An aspartate, set in a loop close to a patch of leucine and isoleucine side chains, was the landmark of this site on an acetyltransferase from Bacillaceae. The binder was a helical miniprotein of 74 residues. Every structure and effect described here was predicted, and none was measured.

Target sequence: MNNNLLIIGAGGHGQVVQDIASAMNQFEKIDFLDDNSSLAIGKCDNFNEYINEYSYAFVAIGNNEQRKVWSSRLIAAGFKLPVLIHPTSYKSPLAKVGIGSVICAKAVINTNAIIENGCIISIGALVDHDSLISEYSHINSGAIIKAGCIVENLKKVEAGMVFTNKRELEEHKLEVGV

Starting binder: MPNLSGYFGMSKEDRRAFFVARQLQILLHKKGRPLSSASEEEVLRFVEVFADLFSSEESLRKYARKIYEVFKKF

The two are predicted to dock like this:
Amino acid sequence: MNNNLLIIGAGGHGQVVQDIASAMNQFEKIDFLDDNSSLAIGKCDNFNEYINEYSYAFVAIGNNEQRKVWSSRLIAAGFKLPVLIHPTSYKSPLAKVGIGSVICAKAVINTNAIIENGCIISIGALVDHDSLISEYSHINSGAIIKAGCIVENLKKVEAGMVFTNKRELEEHKLEVGV
Amino acid sequence: MPNLSGYFGMSKEDRRAFFVARQLQILLHKKGRPLSSASEEEVLRFVEVFADLFSSEESLRKYARKIYEVFKKF
């Protein structure tokens, strides 16, 4: 087992992911696979060739469904998918972040919040307390997930949006005693 | 109450039930009520607000009973 990271995708998001992974100071070597980039050491479909040199892999693809597909392939091949957290972000000690997720610069993951596997929490996003971000979702730059909300699987919350589930927050269906 | 240390070992539907249980716990606390004060019917009604998180009515009712059983121990 080594501390080498293989990033799938060398586009703009891939370079952001590399930046974050470098800033964490946990990886000995960080390389790309990409079908079209001179930054890459090989093509994405050849990832199996790299398993003995790279113990870690990470999918840096913006499309949520494609990120899920590639993450499943890497896991099935035996790669370890890290959690990537930019040092300038804040993550509560009581929050959890799942494998294959990235928490970008200046993002906030508040008390008891849960970020499931494969999520992108973009720069400046605010995930408030007791909320749940379901698998392979993207909370885009500066978006606010209000406390106690659940964002469904494969969801993209657009930049700057304030997300709330008004039915879950405003309906008080438990009329007895509440 | 379930804690976050075992969360990622849960099935997807167990994780949704855990989220719903946490929302009920928060609501009861806000109302000054202990967890054990929630009747099975109250728990069921609350879980039904989140019906879209469960694969079927049968699964929803199963999880409502599980949440009730856990809460009544407190």
């Amino acid at each position: 087992m080594n501390n080498n990271l293989l990033i799938i995708g060398a586009g703009g998001h891939g370079q952001v992911v590399q930046d974050i992974a470098s800033a964490m100071n946990q990886f000995e070597k960080i390389d790309f696979l990409d079908d079209n980039s001179s930054l890459a050491i090989g093509k994405c479909d050849n990832f199996n060739e790299y398993i003995n040199e790279y113990s870690y892999a990470f999918v840096a693809i913006g499309n949520n469904e494609q990120r899920k597909v590639w993450s499943s392939r890497l896991i099935a091949a035996g790669f370890k998918l890290p959690v990537l957290i930019h040092p300038t972000s804040y993550k509560s000690p009581l929050a959890k972040v799942g494998i294959g997720s990235v928490i970008c610069a200046k993002a906030v993951i508040n008390t008891n919040a849960i970020i499931e596997n494969g999520c992108i929490i973009s720069i400046g996003a605010l995930v408030d307390h007791d909320s749940l971000i379901s698998e392979y979702s993207h909370i885009n730059s500066g978006a606010i997930i209000k406390a106690g909300c659940i964002v469904e699987n494969l969801k993209k919350v657009e930049a700057g949006m304030v997300f709330t589930n008004k039915r879950e927050l405003e309906e008080h269906k438990l009329e007895v005693g509440v | 109450m379930p804690n976050l240390s075992g969360y990622f070992g849960m099935s997807k539907e167990d994780r949704r039930a855990f989220f719903v249980a946490r929302q009920l716990q928060i609501l009861l606390h806000k109302k000054g009520r202990p967890l054990s004060s929630a009747s099975e019917e109250e728990v069921l009604r609350f879980v039904e607000v989140f019906a879209d998180l469960f694969s079927s009515e049968e699964s929803l009712r199963k999880y409502a009973r599980k949440i009730y059983e856990v809460f009544k121990k407190f």

The binder's first helix lay across the site, pairing R22 with that aspartate, D130, and resting F19 on the hydrophobic patch. The preceding loop lay against target K96, I114 and E116, while the second helix reached target I150 and L174. Each mutant was compared with its parent, the best design up to that point.

## Mutant 1: Y7F, F8Y, L53K

With Y7F, F8Y and L53K together, predicted affinity fell sharply. In the parent, loop residue Y7 hydrogen-bonded to target E116, F8 lay along target K96 to G98, and L53 in the second helix touched target I150. The mutant could not be placed reliably on the target. Losing a hydroxyl, adding another or bringing a charge to a hydrophobic contact could each have been responsible.

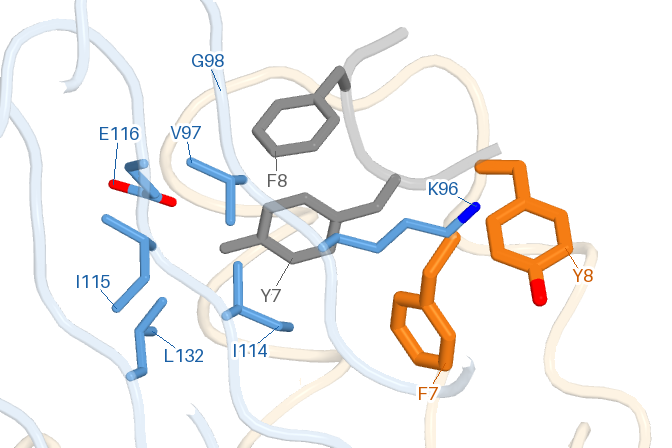
Y7F and F8Y, overlaid on the parent's pose near target K96, I114 and E116, with old side chains gray, new ones orange and target residues blue. The close-ups each come from a single predicted structure, whose polar contacts are dashed; the text follows the consensus of the predictions, so the two can differ.

## Mutant 2: F19L

The F19L mutant was predicted to bind much more weakly. The parent's ring had rested on target L132, G148, C149 and I150, and with leucine no dependable binding mode emerged. Hydrophobicity alone was apparently insufficient, perhaps because leucine lacks the broad, flat face of phenylalanine.

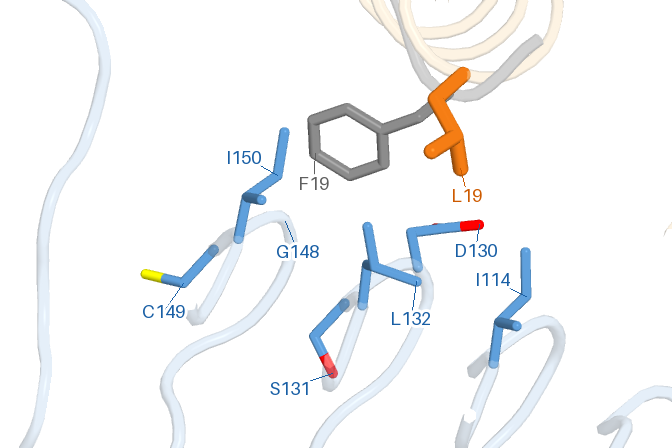
F19L beside target L132, G148, C149 and I150.

## Mutant 3: R15W, E42Q, F74H

Predicted affinity rose with R15W, E42Q and F74H, and this mutant became the parent. In the first helix, R15 had formed salt bridges with target E116 and E135, whereas W15 lay against target K96 and I114. In the second helix, E42 had only grazed the target, but Q42 hydrogen-bonded to the backbone of target L174; an amide can donate a hydrogen bond where a carboxylate cannot. Position 74 made no lasting contact in either form.

The binder also shifted, so that its K12 took over the salt bridge to target E135 and its Y7 lost the hydrogen bond to target E116. The gain could not be assigned to any single substitution.

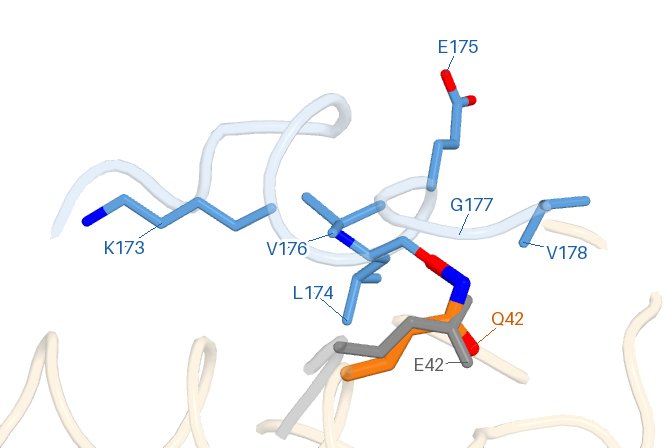
E42Q beside target L174, V176 and G177.

## Mutant 4: L27A

L27A left computed binding about the same, and the parent was retained. The leucine, in the first helix, had leaned on target L174, which alanine scarcely reached. That contact therefore seemed to contribute little.

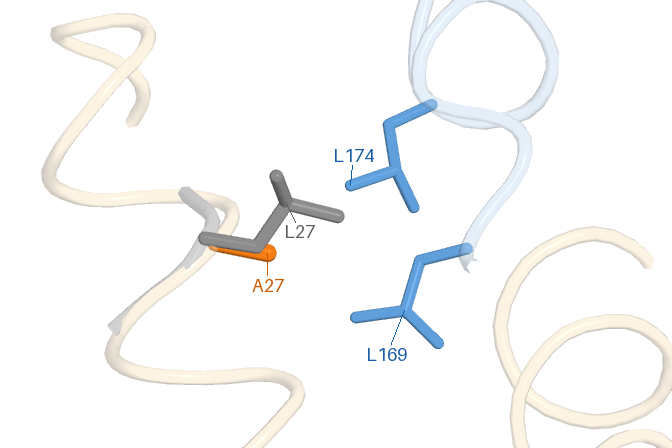
L27A near target L169 and L174.

## Mutant 5: W15Y

Computed binding went down with W15Y. Tyrosine touched the same target residues, K96 and I114, so the contacts alone did not explain the loss. The larger indole may have covered the isoleucine and the lysine's hydrocarbon stem more fully.

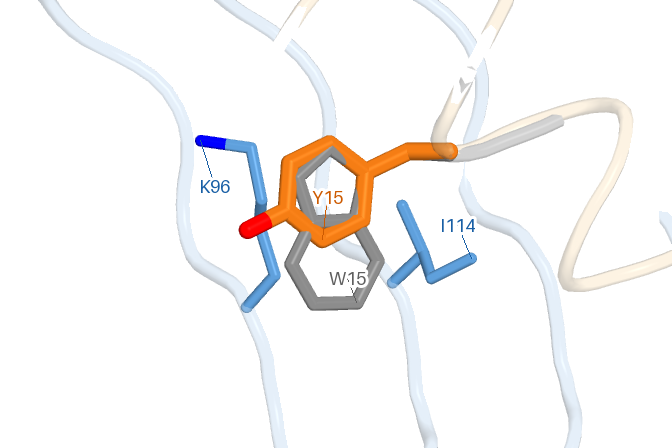
W15Y against target K96 and I114.

## Mutant 6: M10E

The M10E mutant was predicted to bind more tightly and was carried forward as the parent. Methionine at this loop position had no consistent partner, but glutamate formed a salt bridge with target K96. Binder W15 also gained contact with target V97 and G98, and binder R16 hydrogen-bonded to target N153. The new charge pair probably helped settle this end of the binder.

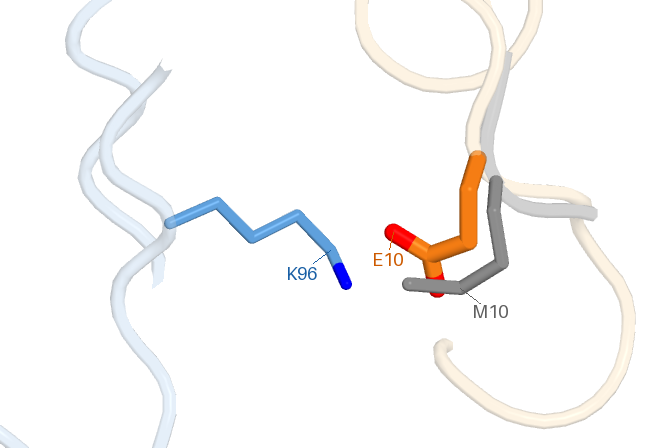
M10E beside target K96.

## Mutant 7: K12H, R22K, K31M

When K12H, R22K and K31M were combined in the first helix, predicted affinity fell. H12 replaced the salt bridge to target E135 with hydrogen bonds to E135 and N117. K22 only brushed target D130, with which arginine had paired, and M31 touched target E171 but could not preserve that salt bridge. The new hydrogen bonds apparently did not compensate for the lost charge pairs, though the individual costs were not separated.

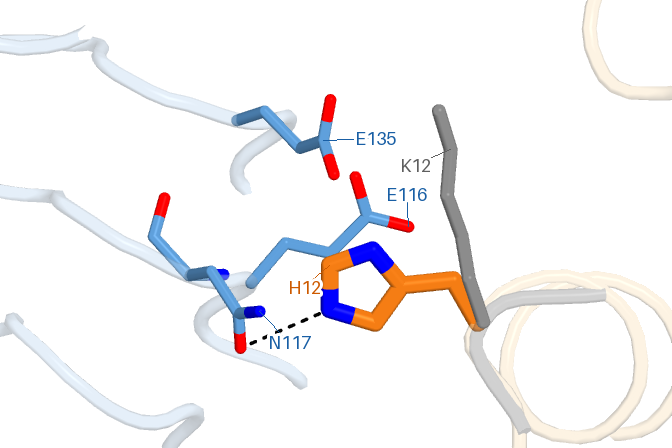
K12H near target E116, N117 and E135.

## Mutant 8: F19N

F19N lowered predicted affinity. In this parent, the ring covered target D130, S131, L132 and I150. Asparagine still touched L132 and hydrogen-bonded to the D130 backbone, while binder Q23 switched from that backbone to the backbone of target G148. As with leucine, a smaller side chain seemed unable to replace the ring's packing.

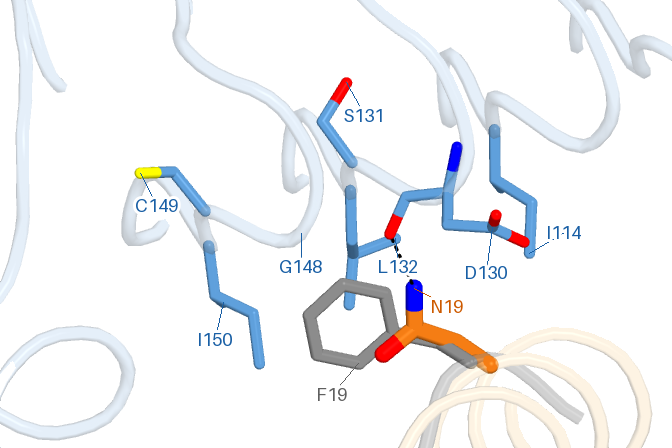
F19N among target D130, S131, L132 and I150.

## Mutant 9: R16N

Computed binding dropped steeply with R16N. From the first helix, arginine had made a salt bridge with target E116 and a hydrogen bond with target N153. The shorter, neutral asparagine managed only a hydrogen bond to E116, and farther along the helix K31 lost its hold on target E171. Both charge and reach probably mattered here.

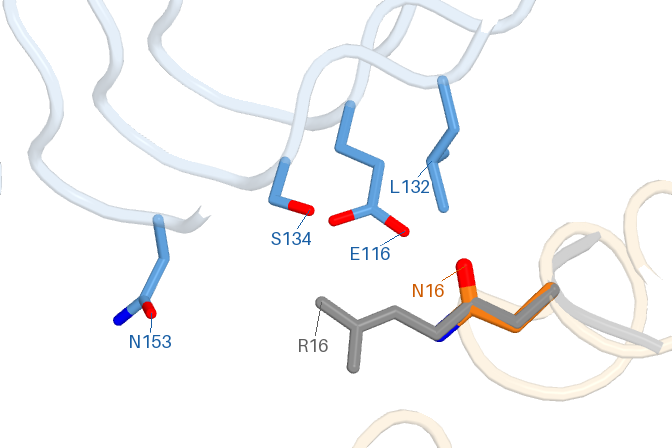
R16N near target E116 and N153.

## Mutant 10: R16H, F18L, K73L

The mutant carrying R16H, F18L and K73L was predicted to bind far more weakly. H16 hydrogen-bonded to target E116 and touched target L132, but lacked arginine's salt bridge and link to N153. Binder position 18 moved from target N112 to K96, and position 73, in the third helix, stayed out of the interface. New hydrophobic contacts with target L169 and V178 did not rescue the design. Given the R16N result, loss of the arginine was a likely contributor.

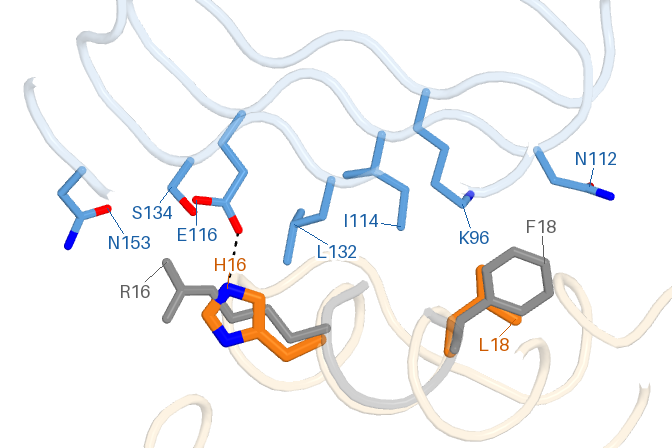
R16H and F18L with target K96, N112, E116 and N153.

## Mutant 11: F19S, K31W, D52Y

A large fall in predicted affinity followed F19S, K31W and D52Y. Of the ring's partners, S19 retained only target L132. W31 lost the salt bridge to target E171, and Y52, in the second helix, lost the one to target R167. Binder F46 and V49 also gave up contacts with target L169 and R167. Packing and charge pairing suffered together, so their shares remained unknown.

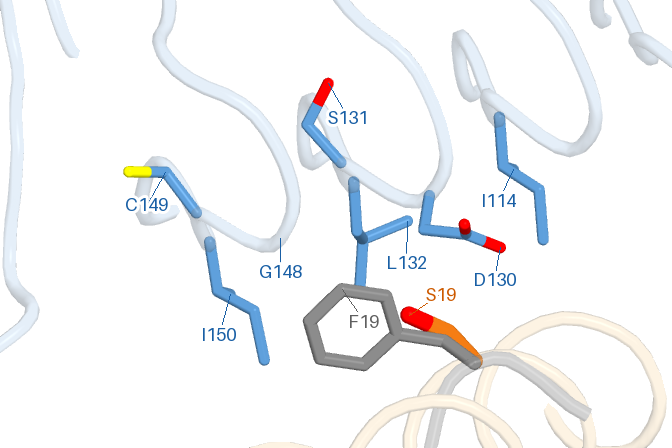
F19S beside target D130, L132 and I150.

## Mutant 12: R16T, Q42H, V49W

With R16T, Q42H and V49W, computed binding went down. T16 hardly reached target E116. H42 rested on target G177 and V178, giving up glutamine's hydrogen bonds to the backbone of target L174 and V176. W49 kept its backbone hydrogen bond to target R167 and lay against L169 and E170 instead of K173. The decline was smaller than with R16N alone, so either threonine was better tolerated or the other substitutions offset part of the cost.

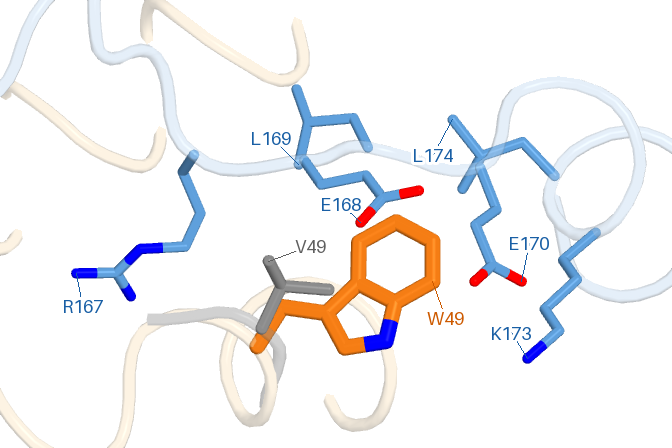
V49W near target R167, L169, E170 and K173.

## Mutant 13: R22E

Predicted affinity fell with the charge reversal R22E. Arginine had lain against target D130 and formed a salt bridge with it. Glutamate put a negative charge next to that aspartate, presumably turning attraction into repulsion.

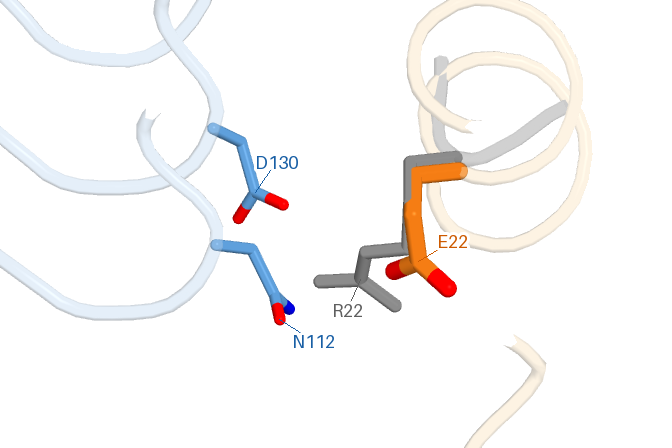
R22E beside target N112 and D130.

## Mutant 14: K31R

K31R made no clear difference to predicted affinity and was not kept. Arginine preserved the salt bridge to target E171 and added one to target E175. The extra pair brought no evident benefit, possibly because ordering the side chain and displacing water cost as much as was gained.

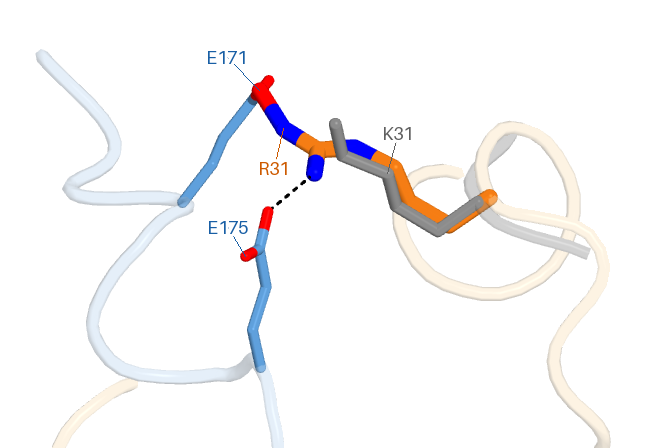
K31R with target E171 and E175.

## Mutant 15: R16E, R22W, R45I

Computed binding went far down with R16E, R22W and R45I. E16 faced the like charge of target E116. W22 touched target N112 and hydrogen-bonded to D130 without a salt bridge, while position 45 remained at the fringe of the interface. Binder E10 also lost its pairing with target K96, and binder K12 switched from target E135 to E116. Repulsion at position 16 plausibly contributed, but was not tested alone.

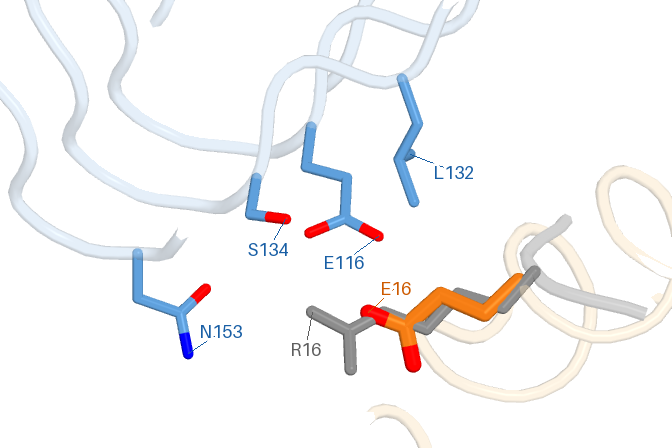
R16E near target E116 and N153.

## What the predictions favored

The best design was mutant 6, which carried M10E, R15W, E42Q and F74H. It was predicted to bind much more tightly than the starting binder, through a confidently modelled interface.

Final binder: MPNLSGYFGESKEDWRAFFVARQLQILLHKKGRPLSSASEEQVLRFVEVFADLFSSEESLRKYARKIYEVFKKH

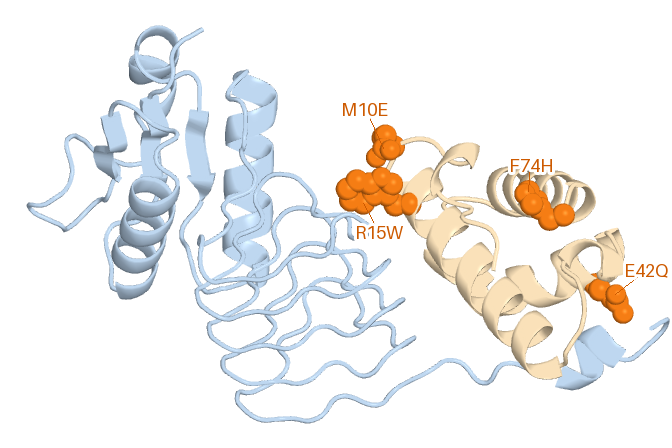
The final complex, with the target pale blue, the binder pale orange and side chains that differ from the start as orange spheres.

The predictions favored large aromatic side chains on the binder's first helix: phenylalanine at 19 over target L132 and I150, and tryptophan at 15 over target K96 and I114. Around them, they favored complementary charges, above all binder R16 against target E116, along with binder R22 against D130 and binder E10 against K96. Support for binder K12, Q42, D52 and a positive charge at 31 was less direct, coming from combined substitutions. Position 31 accepted lysine or arginine, and position 27 tolerated alanine.

The changes to avoid, by these predictions, were smaller side chains at 15 or 19, shorter neutral residues in place of R16, and acidic residues facing target E116 or D130.